# Designing an antibody Fv against archaeal Gar1

The target is Gar1, an archaeal H/ACA RNA-protein complex protein: MQRLGRISNISPSGNAIVKAENPPKIGSEVVDENLVVIGKVFDIIGPVSAPYAVIKPTVKEPAKMVNKPVYLLLPKTKRSRRDNE

The starting antibody Fv is: VH: EVQLVQSGAEVKKPGASVKVSCKASGYTITDDMIHWVRQAPGQGLEWIGGIVPIYNLKKYRQKFQGRVTMTADTSTSTVYMELSSLRSEDTAVYYCAREPIYEEDEDLIYVIDVWGQGTLVTVSS VL: DVQVTQSPSSLSASVGDRVTITCRSSQSLEDDNGVNALSWYLHKPGKAPQLLIYEADDRASGVPDRFSGSGSGTDFTLTISSLQPEDFATYYCMQDRLLPYTFGQGTKVEIK

Backbone model:
């Protein structure tokens, strides 16, 4: 689990925008401070030195999360555990 | 070598609080989620909640919300669970357990794998 | 919340018997990587739970090969191919796909 950053705003298409404090992977699940899944990383935009994560929300009212910190879940995967040689 | 060592047995009266400690040895708890699980006499295992010490993030099962508090002291590699407003049905063995959540050790598995020895809490009138 | 239900609640068996315990989840435990987030634990009175199987079908270190896990999605099975005297215990499945993590009610394996 890594801190992604604070949600800065909601895009016109309804996605949450976060200035990334740690590099996300597209498709990573995102949780709030209560460890509730709030969405997935849909896209990464902006300059390489200052990327922004675009989060597709799975909650009804994502605007309530503006200025709240969110976190990336590390996926459980058999491949990463079995391919470490 | 990785161990979770819990505080000793406690006897409490109804309405009191209990605080159980869980100290990690052989590693630092900042890379884990620490879970608390209990077993009442004649009952199954019941997940109470957990804490992510590095970010001080917490999740509690709904039935314990408002009565349980989990804290961490990363400087001593110790987590605590406090259960308040104790009732006789809170009599149980309480376990802490770790789940690796951010690790580069190829020998780790991302599941609850190491358990404390358990702490008996008895609530008697 | 994800619910998991074990069957049977108890069973009686003899040493050498093949034992099968099932666990059913209220929703799929398969994640986006194809990993099924289900584990099996052995629990004896006075001892901490012991991990047997993780990710549905992987044995934990030091667990004998008579223990095997199978299944995917919502239906999972723990099999003990030849029951040994030390295997008389209570077995729990647990889902770790979503918090709160949830245990099955347990299956007590007793000597016949």
């Amino acid at each position: 689990m890594q801190r992604l950053g604070r949600i800065s705003n909601i895009s016109p298409s309804g996605n949450a925008i976060v200035k990334a404090e740690n590099p996300p992977k597209i498709g990573s699940e995102v949780v709030d401070e209560n460890l509730v899944v709030i969405g997935k990383v849909f896209d990464i935009i902006g300059p390489v030195s200052a990327p922004y994560a675009v989060i597709k929300p799975t909650v009804k009212e994502p605007a309530k999360m503006v200025n709240k910190p969110v976190y990336l879940l590390l996926p459980k995967t058999k491949r990463s555990r079995r391919d470490n040689e | 070598e990785v161990q979770l060592v819990q505080s000793g047995a406690e006897v409490k009266k109804p309405g009191a609080s209990v605080k159980v400690s869980c100290k990690a040895s052989g590693y630092t708890i900042t890379d884990d989620m620490i879970h608390w699980v209990r077993q009442a006499p004649g009952q199954g295992l019941e997940w109470i909640g957990g804490i992510v010490p590095i970010y001080n993030l917490k999740k509690y099962r709904q039935k314990f919300q408002g009565r349980v508090t989990m804290t961490a002291d990363t400087s001593t590699s110790t987590v605590y669970m406090e259960l308040s407003s104790l009732r006789s049905e809170d009599t149980a063995v309480y376990y802490c357990a770790r789940e690796p959540i951010y690790e580069e050790d190829e020998d780790l598995i991302y599941v609850i794998d190491v358990w404390g020895q358990g702490t008996l809490v008895t609530v008697s009138s | 919340d994800v619910q998991v239900t074990q069957s049977p609640s108890s069973l009686s068996a003899s040493v050498g018997d093949r034992v099968t315990i099932t666990c059913r989840s209220s929703q799929s435990l398969e994640d986006d990587n194809g990993v099924n987030a289900l584990s099996w634990y052995l629990h004896k009175p006075g001892k901490a739970p012991q991990l047997l199987i993780y990710e549905a079908d992987d044995r934990a270190s030091g667990v004998p090969d008579r223990f095997s896990g199978s299944g995917s999605g919502t239906d999972f099975t723990l099999t003990i191919s030849s029951l040994q005297p030390e295997d008389f215990a209570t077995y729990y499945c647990m889902q770790d796909r979503l918090l709160p993590y949830t245990f099955g009610q347990g299956t007590k394996v007793e000597i016949k």

Every structure and binding outcome here is a prediction from a computed model, and none is a measurement.

Design 1. Q: Which way does predicted affinity move with E to R at position H:99? (H: and L: mark the binder's heavy and light chains, target residues have no prefix, and each chain is numbered sequentially.) A: Sharply downward. H:E99, in CDR-H3, forms a salt bridge with target K76, whereas the variant cannot be placed reliably on the target. Setting a positive charge against that lysine probably causes repulsion. The start remains the parent sequence, the best so far and the basis for the next design.

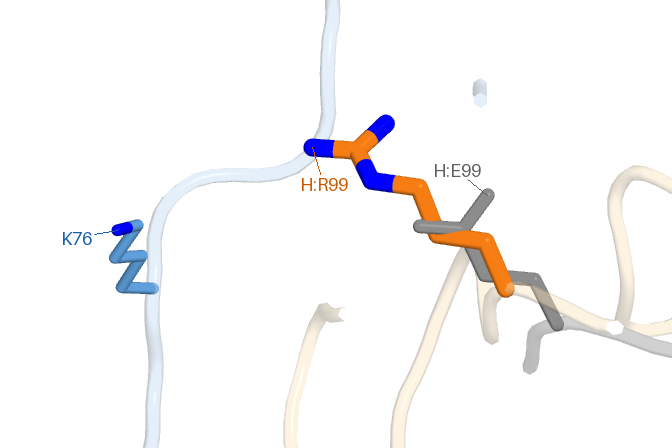
E to R at H:99 beside target K76, with the old side chain gray, the new one orange and target residues blue. These views use one predicted model apiece and draw its polar contacts as dashes; the description keeps to bonds found in a majority of the models.

Design 2. Q: Is it correct to say that Y to T at position H:102 outperforms the parent sequence in predicted binding? A: It is, and the replacement carries forward. The tyrosine rests against target Q2, while threonine only grazes M1 and L74. Elsewhere, H:M33 and H:V52 gain contact with target L35, and H:Y55 with M1. The smaller side chain may let these residues settle onto the hydrophobic surface.

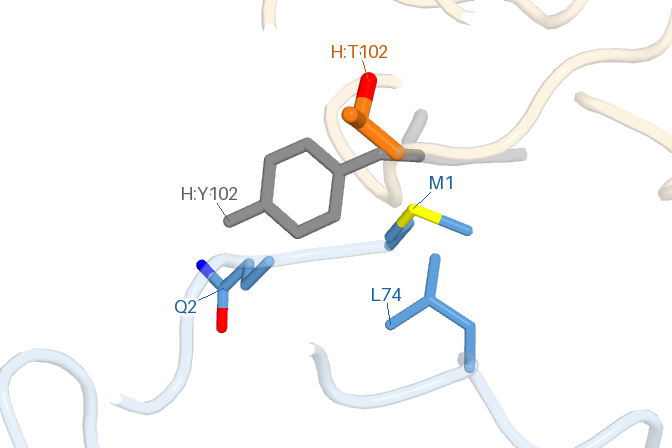
Y to T at H:102, with target M1, Q2 and L74.

Design 3. Q: Can a variant with Y to D at position H:55 and Y to R at position L:54 out-bind the parent sequence? A: No, it is predicted to fall far short. H:Y55, in CDR-H2, lies against target M1, Q2, R3 and Y71 and hydrogen-bonds to the R3 backbone, while framework residue L:Y54 has no stable contact. The variant yields no dependable binding geometry. Losing the H:55 ring is a plausible cause, but the two replacements cannot be separated.

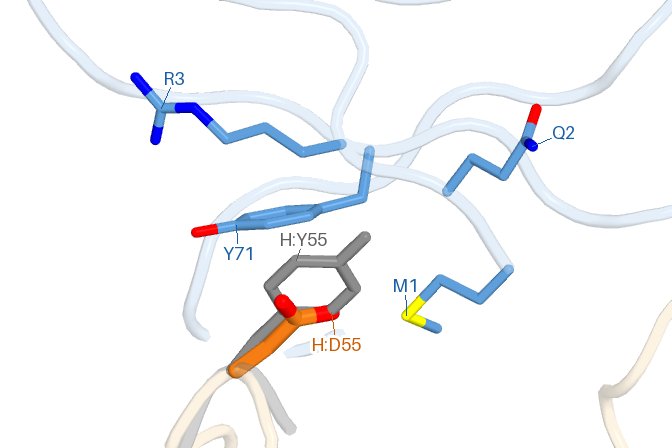
Y to D at H:55, overlaid on the parent's pose, with target M1, Q2, R3 and Y71.

Design 4. Q: Would you expect L to T at position H:108 and Y to L at position H:110 to help engage the target? A: Yes, they are predicted to help, and both carry forward. H:108 goes from no lasting contact to brushing target R82. Leucine at H:110 keeps the backbone hydrogen bond to K76 but gives up the tyrosine's packing against L74 and K76. L:E55 gains contact with K76, while H:E103 leaves L74 and L:D96 loses its backbone bond to K76. These mixed changes do not readily explain the gain.

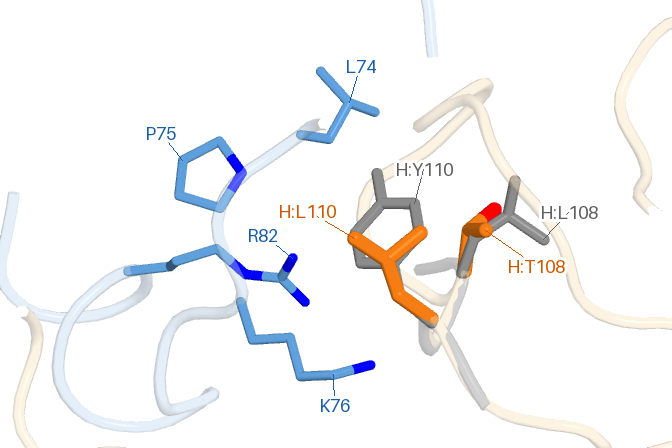
Y to L at H:110 and L to T at H:108, with target L74, P75, K76 and R82.

Design 5. Q: I am considering ordering the variant with L to M at position H:57. Does it bind better or worse than the parent sequence? A: Far worse, the model predicts. Leucine sits against target E33, L35 and Y71. Methionine keeps these and reaches M1, but H:V52 loses M1 and H:Y55 loses Q2. The longer side chain may disturb its CDR-H2 neighbors.

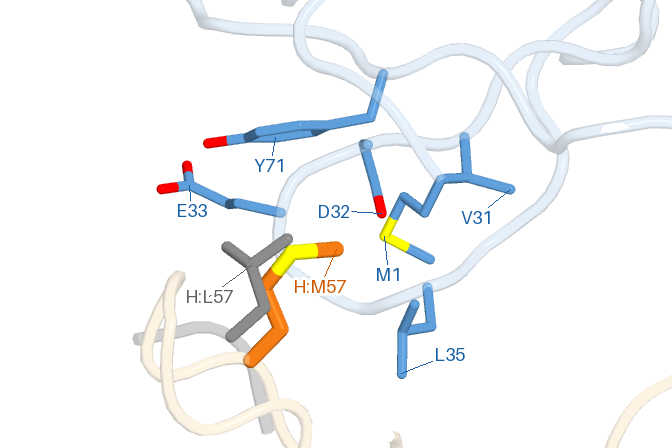
L to M at H:57, with target M1, E33, L35 and Y71.

Design 6. Q: Where does predicted affinity go with Y to F at position H:55? A: It stays about level, and tyrosine is retained. Phenylalanine covers target M1, Q2, R3 and Y71 without the hydrogen bond to R3, and H:L110 gains contact with K76. The ring appears to matter more than its hydroxyl.

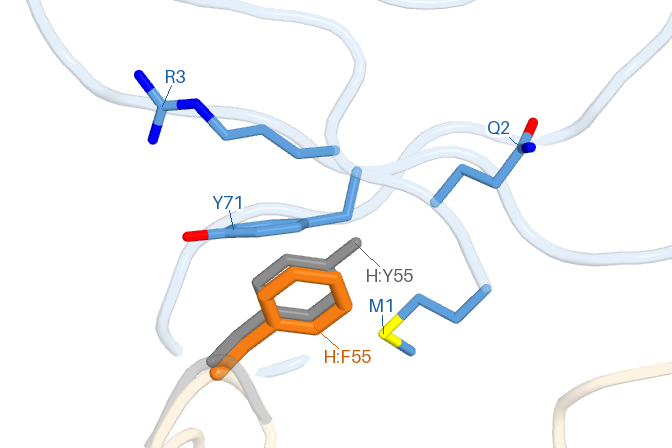
Y to F at H:55, with target M1, Q2, R3 and Y71.

Design 7. Q: Is it fair to say that D to Y at position H:107 with D to Q at position L:57 outperforms the parent sequence? A: No, it underperforms in predicted binding. H:D107 forms a salt bridge with target R79, and L:D57 with K78; neither neutral replacement holds a contact. L:D58 and L:E55 also lose their bonds to K78, and L:E55 leaves K76, although H:E99 regains its bridge there. This basic stretch seems to prefer acidic partners, though each replacement's share is unknown.

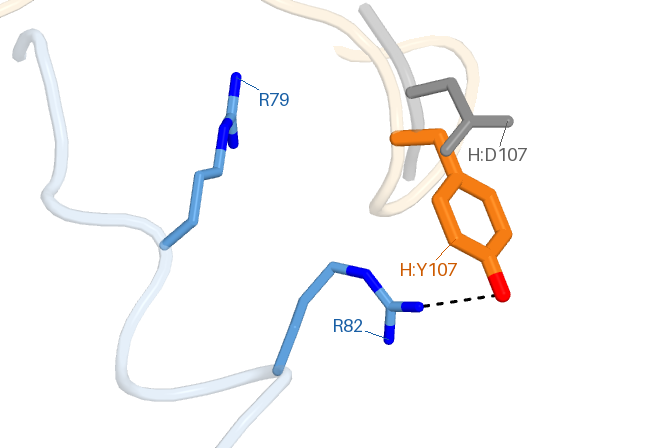
D to Y at H:107, with target R79 and R82.

Design 8. Q: Can the variant with E to K at position H:99 out-bind the parent sequence? A: No, its computed binding falls far short. In this parent, H:E99 only grazes target K76, yet lysine leaves the model without a trustworthy complex. As with arginine, a positive charge near K76 is the likely problem, even when there is no steady salt bridge to break.

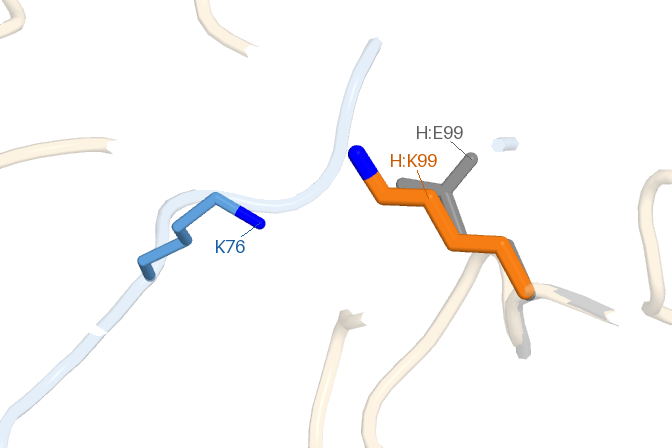
E to K at H:99, overlaid on the parent's pose, with target K76.

Design 9. Q: Would you expect I to F at position H:101 to help the binder engage? A: No, it is predicted to hinder engagement greatly. Both residues lie against target M1 and share a backbone-to-backbone hydrogen bond with it. H:K59 loses L35 and L:E55 loses K76, while H:L110 gains K76. The bulkier ring may shift the fit, but the contacts do not account for so large a drop.

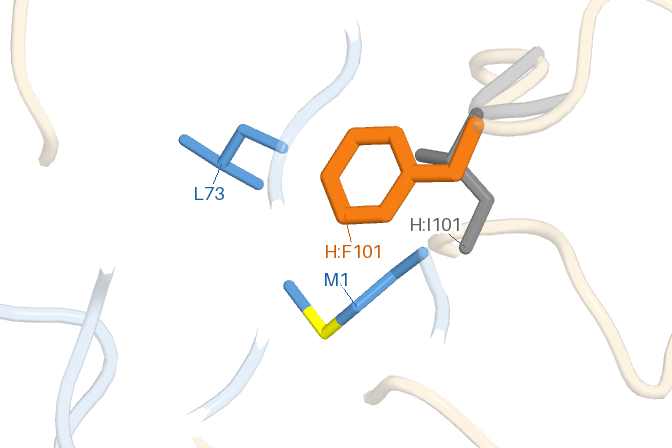
I to F at H:101, with target M1 and L73.

Design 10. Q: If I order the variant with A to S at position L:37, should it bind better or worse than the parent sequence? A: Better; predicted binding improves, and serine carries forward. This CDR-L1 alanine scarcely reaches target K76, whereas serine hydrogen-bonds to it. L:D96 recovers its backbone bond to K76, H:L110 trades its own for packing, and L:E55 loses contact with that lysine. A small polar side chain probably gives K76 another partner without crowding it.

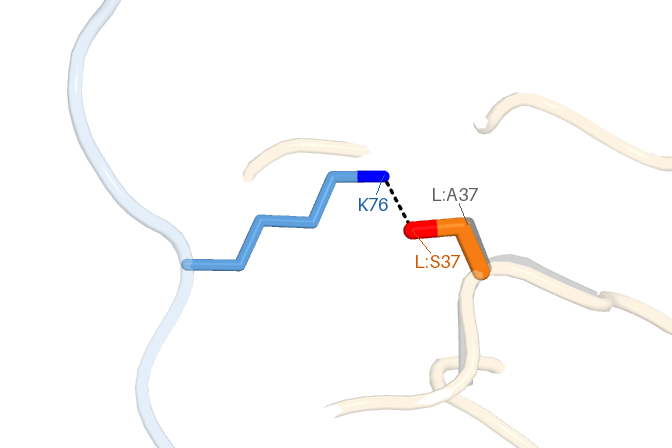
A to S at L:37, with target K76.

Design 11. Q: Which way does predicted affinity move with M to N at position H:33 and T to D at position H:102? A: Downward. H:M33, in CDR-H1, leans on target L35, a contact that asparagine lacks. Aspartate at H:102 meets L74 more fully than threonine does, while H:L110 leaves it. H:E103 gains a hydrogen bond to T77, and H:L110 replaces L:D96 in backbone bonding to K76. Losing hydrophobic cover on L35 may be the cost, but either replacement could contribute.

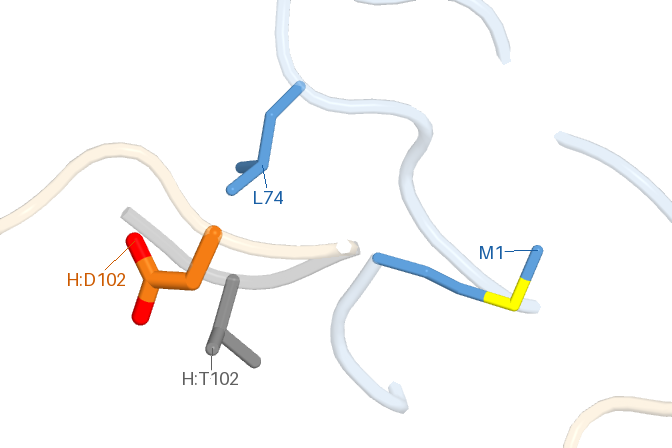
T to D at H:102, with target M1 and L74.

Design 12. Q: Is it correct that R to H at position L:97 outperforms the parent sequence? A: No, predicted binding is on par, so arginine stays. L:R97, in CDR-L3, forms a salt bridge with target E29, while histidine makes no persistent contact. That bridge apparently contributes little.

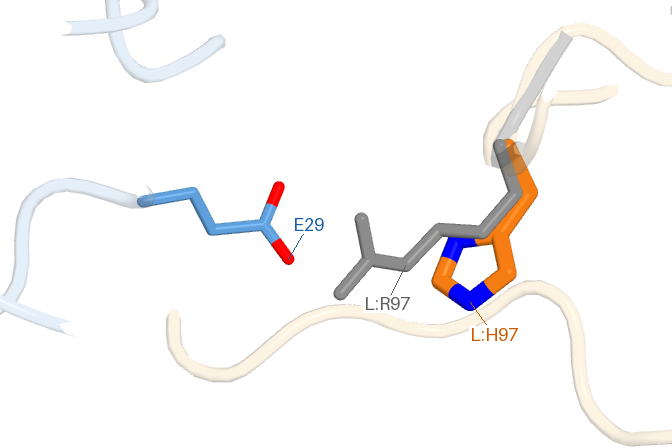
R to H at L:97, with target E29.

Design 13. Q: With L:S37 now in place, can L to M at position H:57 out-bind the parent sequence? A: No, it is again predicted to fall short. Methionine adds target M1 to leucine's contacts with E33, L35 and Y71, and H:E103 gains L74. However, H:K59 loses L35 and L:D96 loses its backbone bond to K76. Branched leucine seems the better fit in both backgrounds.

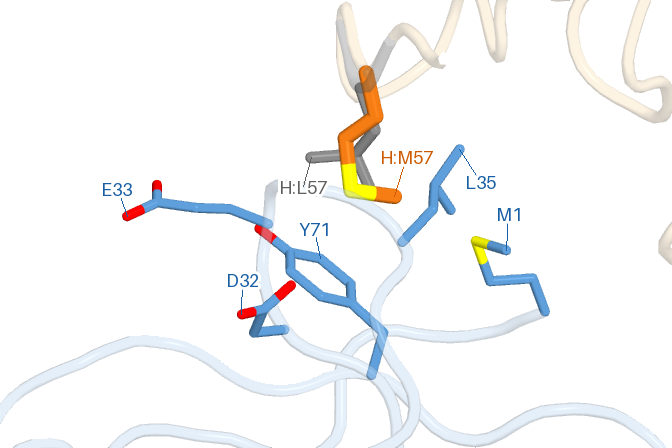
L to M at H:57, with target M1, D32, E33, L35 and Y71.

Design 14. Q: Would you expect I to A at position H:101 and L to E at position H:110 to aid engagement? A: No, the model expects them to hinder it severely. Alanine only skims target M1, without isoleucine's packing or backbone bond. Glutamate keeps leucine's contact with K76 but loses L74 and forms no salt bridge. H:V52 also loses L35, H:Y55 loses M1, and L:D96 loses its backbone bond to K76. Reduced hydrophobic packing is a likely reason, though neither replacement is tested alone.

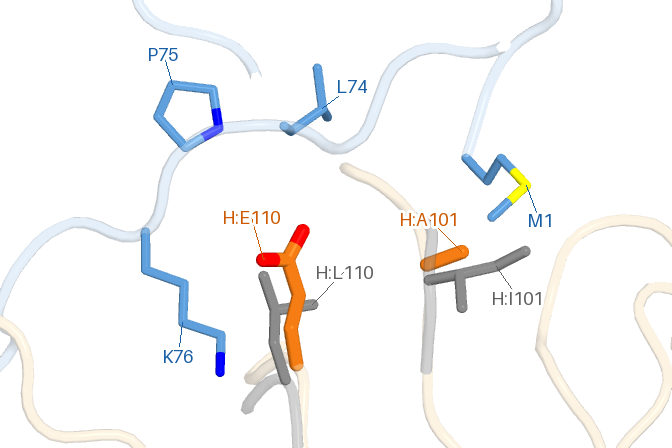
L to E at H:110 and I to A at H:101, with target M1, L74, P75 and K76.

Design 15. Q: Suppose I order Y to F at position H:55 on the current parent sequence. Is binding better or worse? A: Neither; it is predicted to be about the same, and tyrosine stays. The ring still meets target M1, Q2, R3 and Y71, and only the hydrogen bond to R3 disappears. The hydroxyl again looks dispensable.

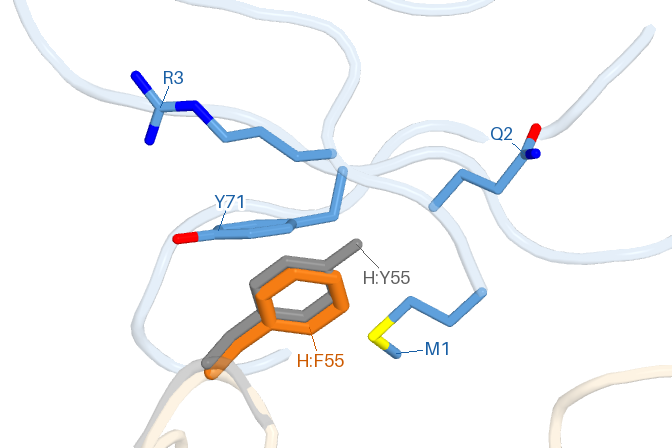
Y to F at H:55, with target M1, Q2, R3 and Y71.

Design 16. Q: In which direction does predicted affinity move with V to L at position L:35? A: Downward. This CDR-L1 valine rests against target K76 and T77. Leucine also reaches K78, but L:S37 and the L:D96 backbone lose their hydrogen bonds to K76. The extra bulk may push that lysine away from its polar partners.

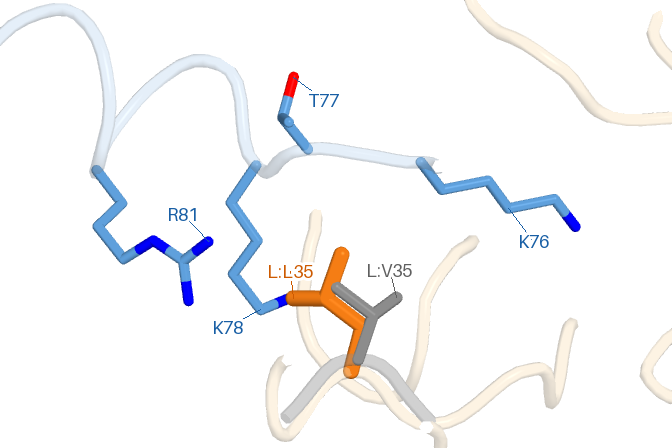
V to L at L:35, with target K76, T77, K78 and R81.

Design 17. Q: Is it accurate to say that E to D at position H:103 outperforms the parent sequence? A: No, computed binding is comparable, so glutamate stays. H:E103 forms a salt bridge with target R82, while the shorter aspartate lies against L74 instead. Either the bridge is worth little or the new contact offsets its loss.

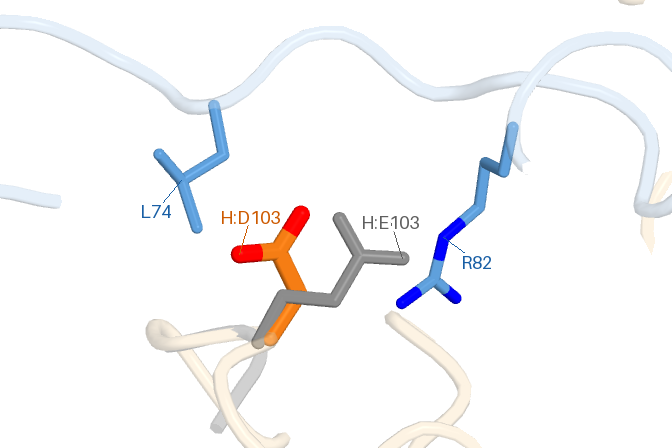
E to D at H:103, with target L74 and R82.

The overall best is design 10, predicted to bind far better than the start, with a confidently modeled interface. It combines Y to T at H:102, L to T at H:108, Y to L at H:110 and A to S at L:37.

Its sequence is: VH: EVQLVQSGAEVKKPGASVKVSCKASGYTITDDMIHWVRQAPGQGLEWIGGIVPIYNLKKYRQKFQGRVTMTADTSTSTVYMELSSLRSEDTAVYYCAREPITEEDEDTILVIDVWGQGTLVTVSS VL: DVQVTQSPSSLSASVGDRVTITCRSSQSLEDDNGVNSLSWYLHKPGKAPQLLIYEADDRASGVPDRFSGSGSGTDFTLTISSLQPEDFATYYCMQDRLLPYTFGQGTKVEIK

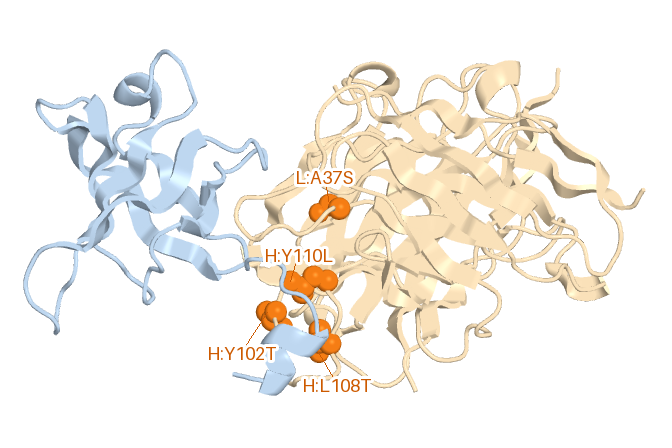
The whole final complex, with the target pale blue, the binder pale orange and side chains that differ from the start as orange spheres.

The predictions favor a binder that fits closely over target M1, L35 and Y71. That means an aromatic ring at H:55, either tyrosine or phenylalanine, with leucine at H:57 and isoleucine at H:101. H:M33, H:V52, H:K59 and L:L99 add packing around L35. In CDR-H3, threonine is preferred to tyrosine at H:102, and H:T108 with H:L110 is favored as a pair.

They also favor acidic and small polar partners for the target's basic stretch from K76 to R79. L:D96, L:S37 and nearby H:E99 serve K76, with a compact valine at L:35 alongside. L:D57 and L:D58 pair with K78, and H:D107 with R79. The salt bridges to target E29 and R82 appear more negotiable.

The predictions argue against a positive charge at H:99 and against longer or bulkier side chains at H:57, H:101 and L:35, even when they touch more of the target. With less certainty, since the evidence comes from paired replacements, they also disfavor stripping away the hydrophobic contacts or neutralizing the acids that face K78 and R79.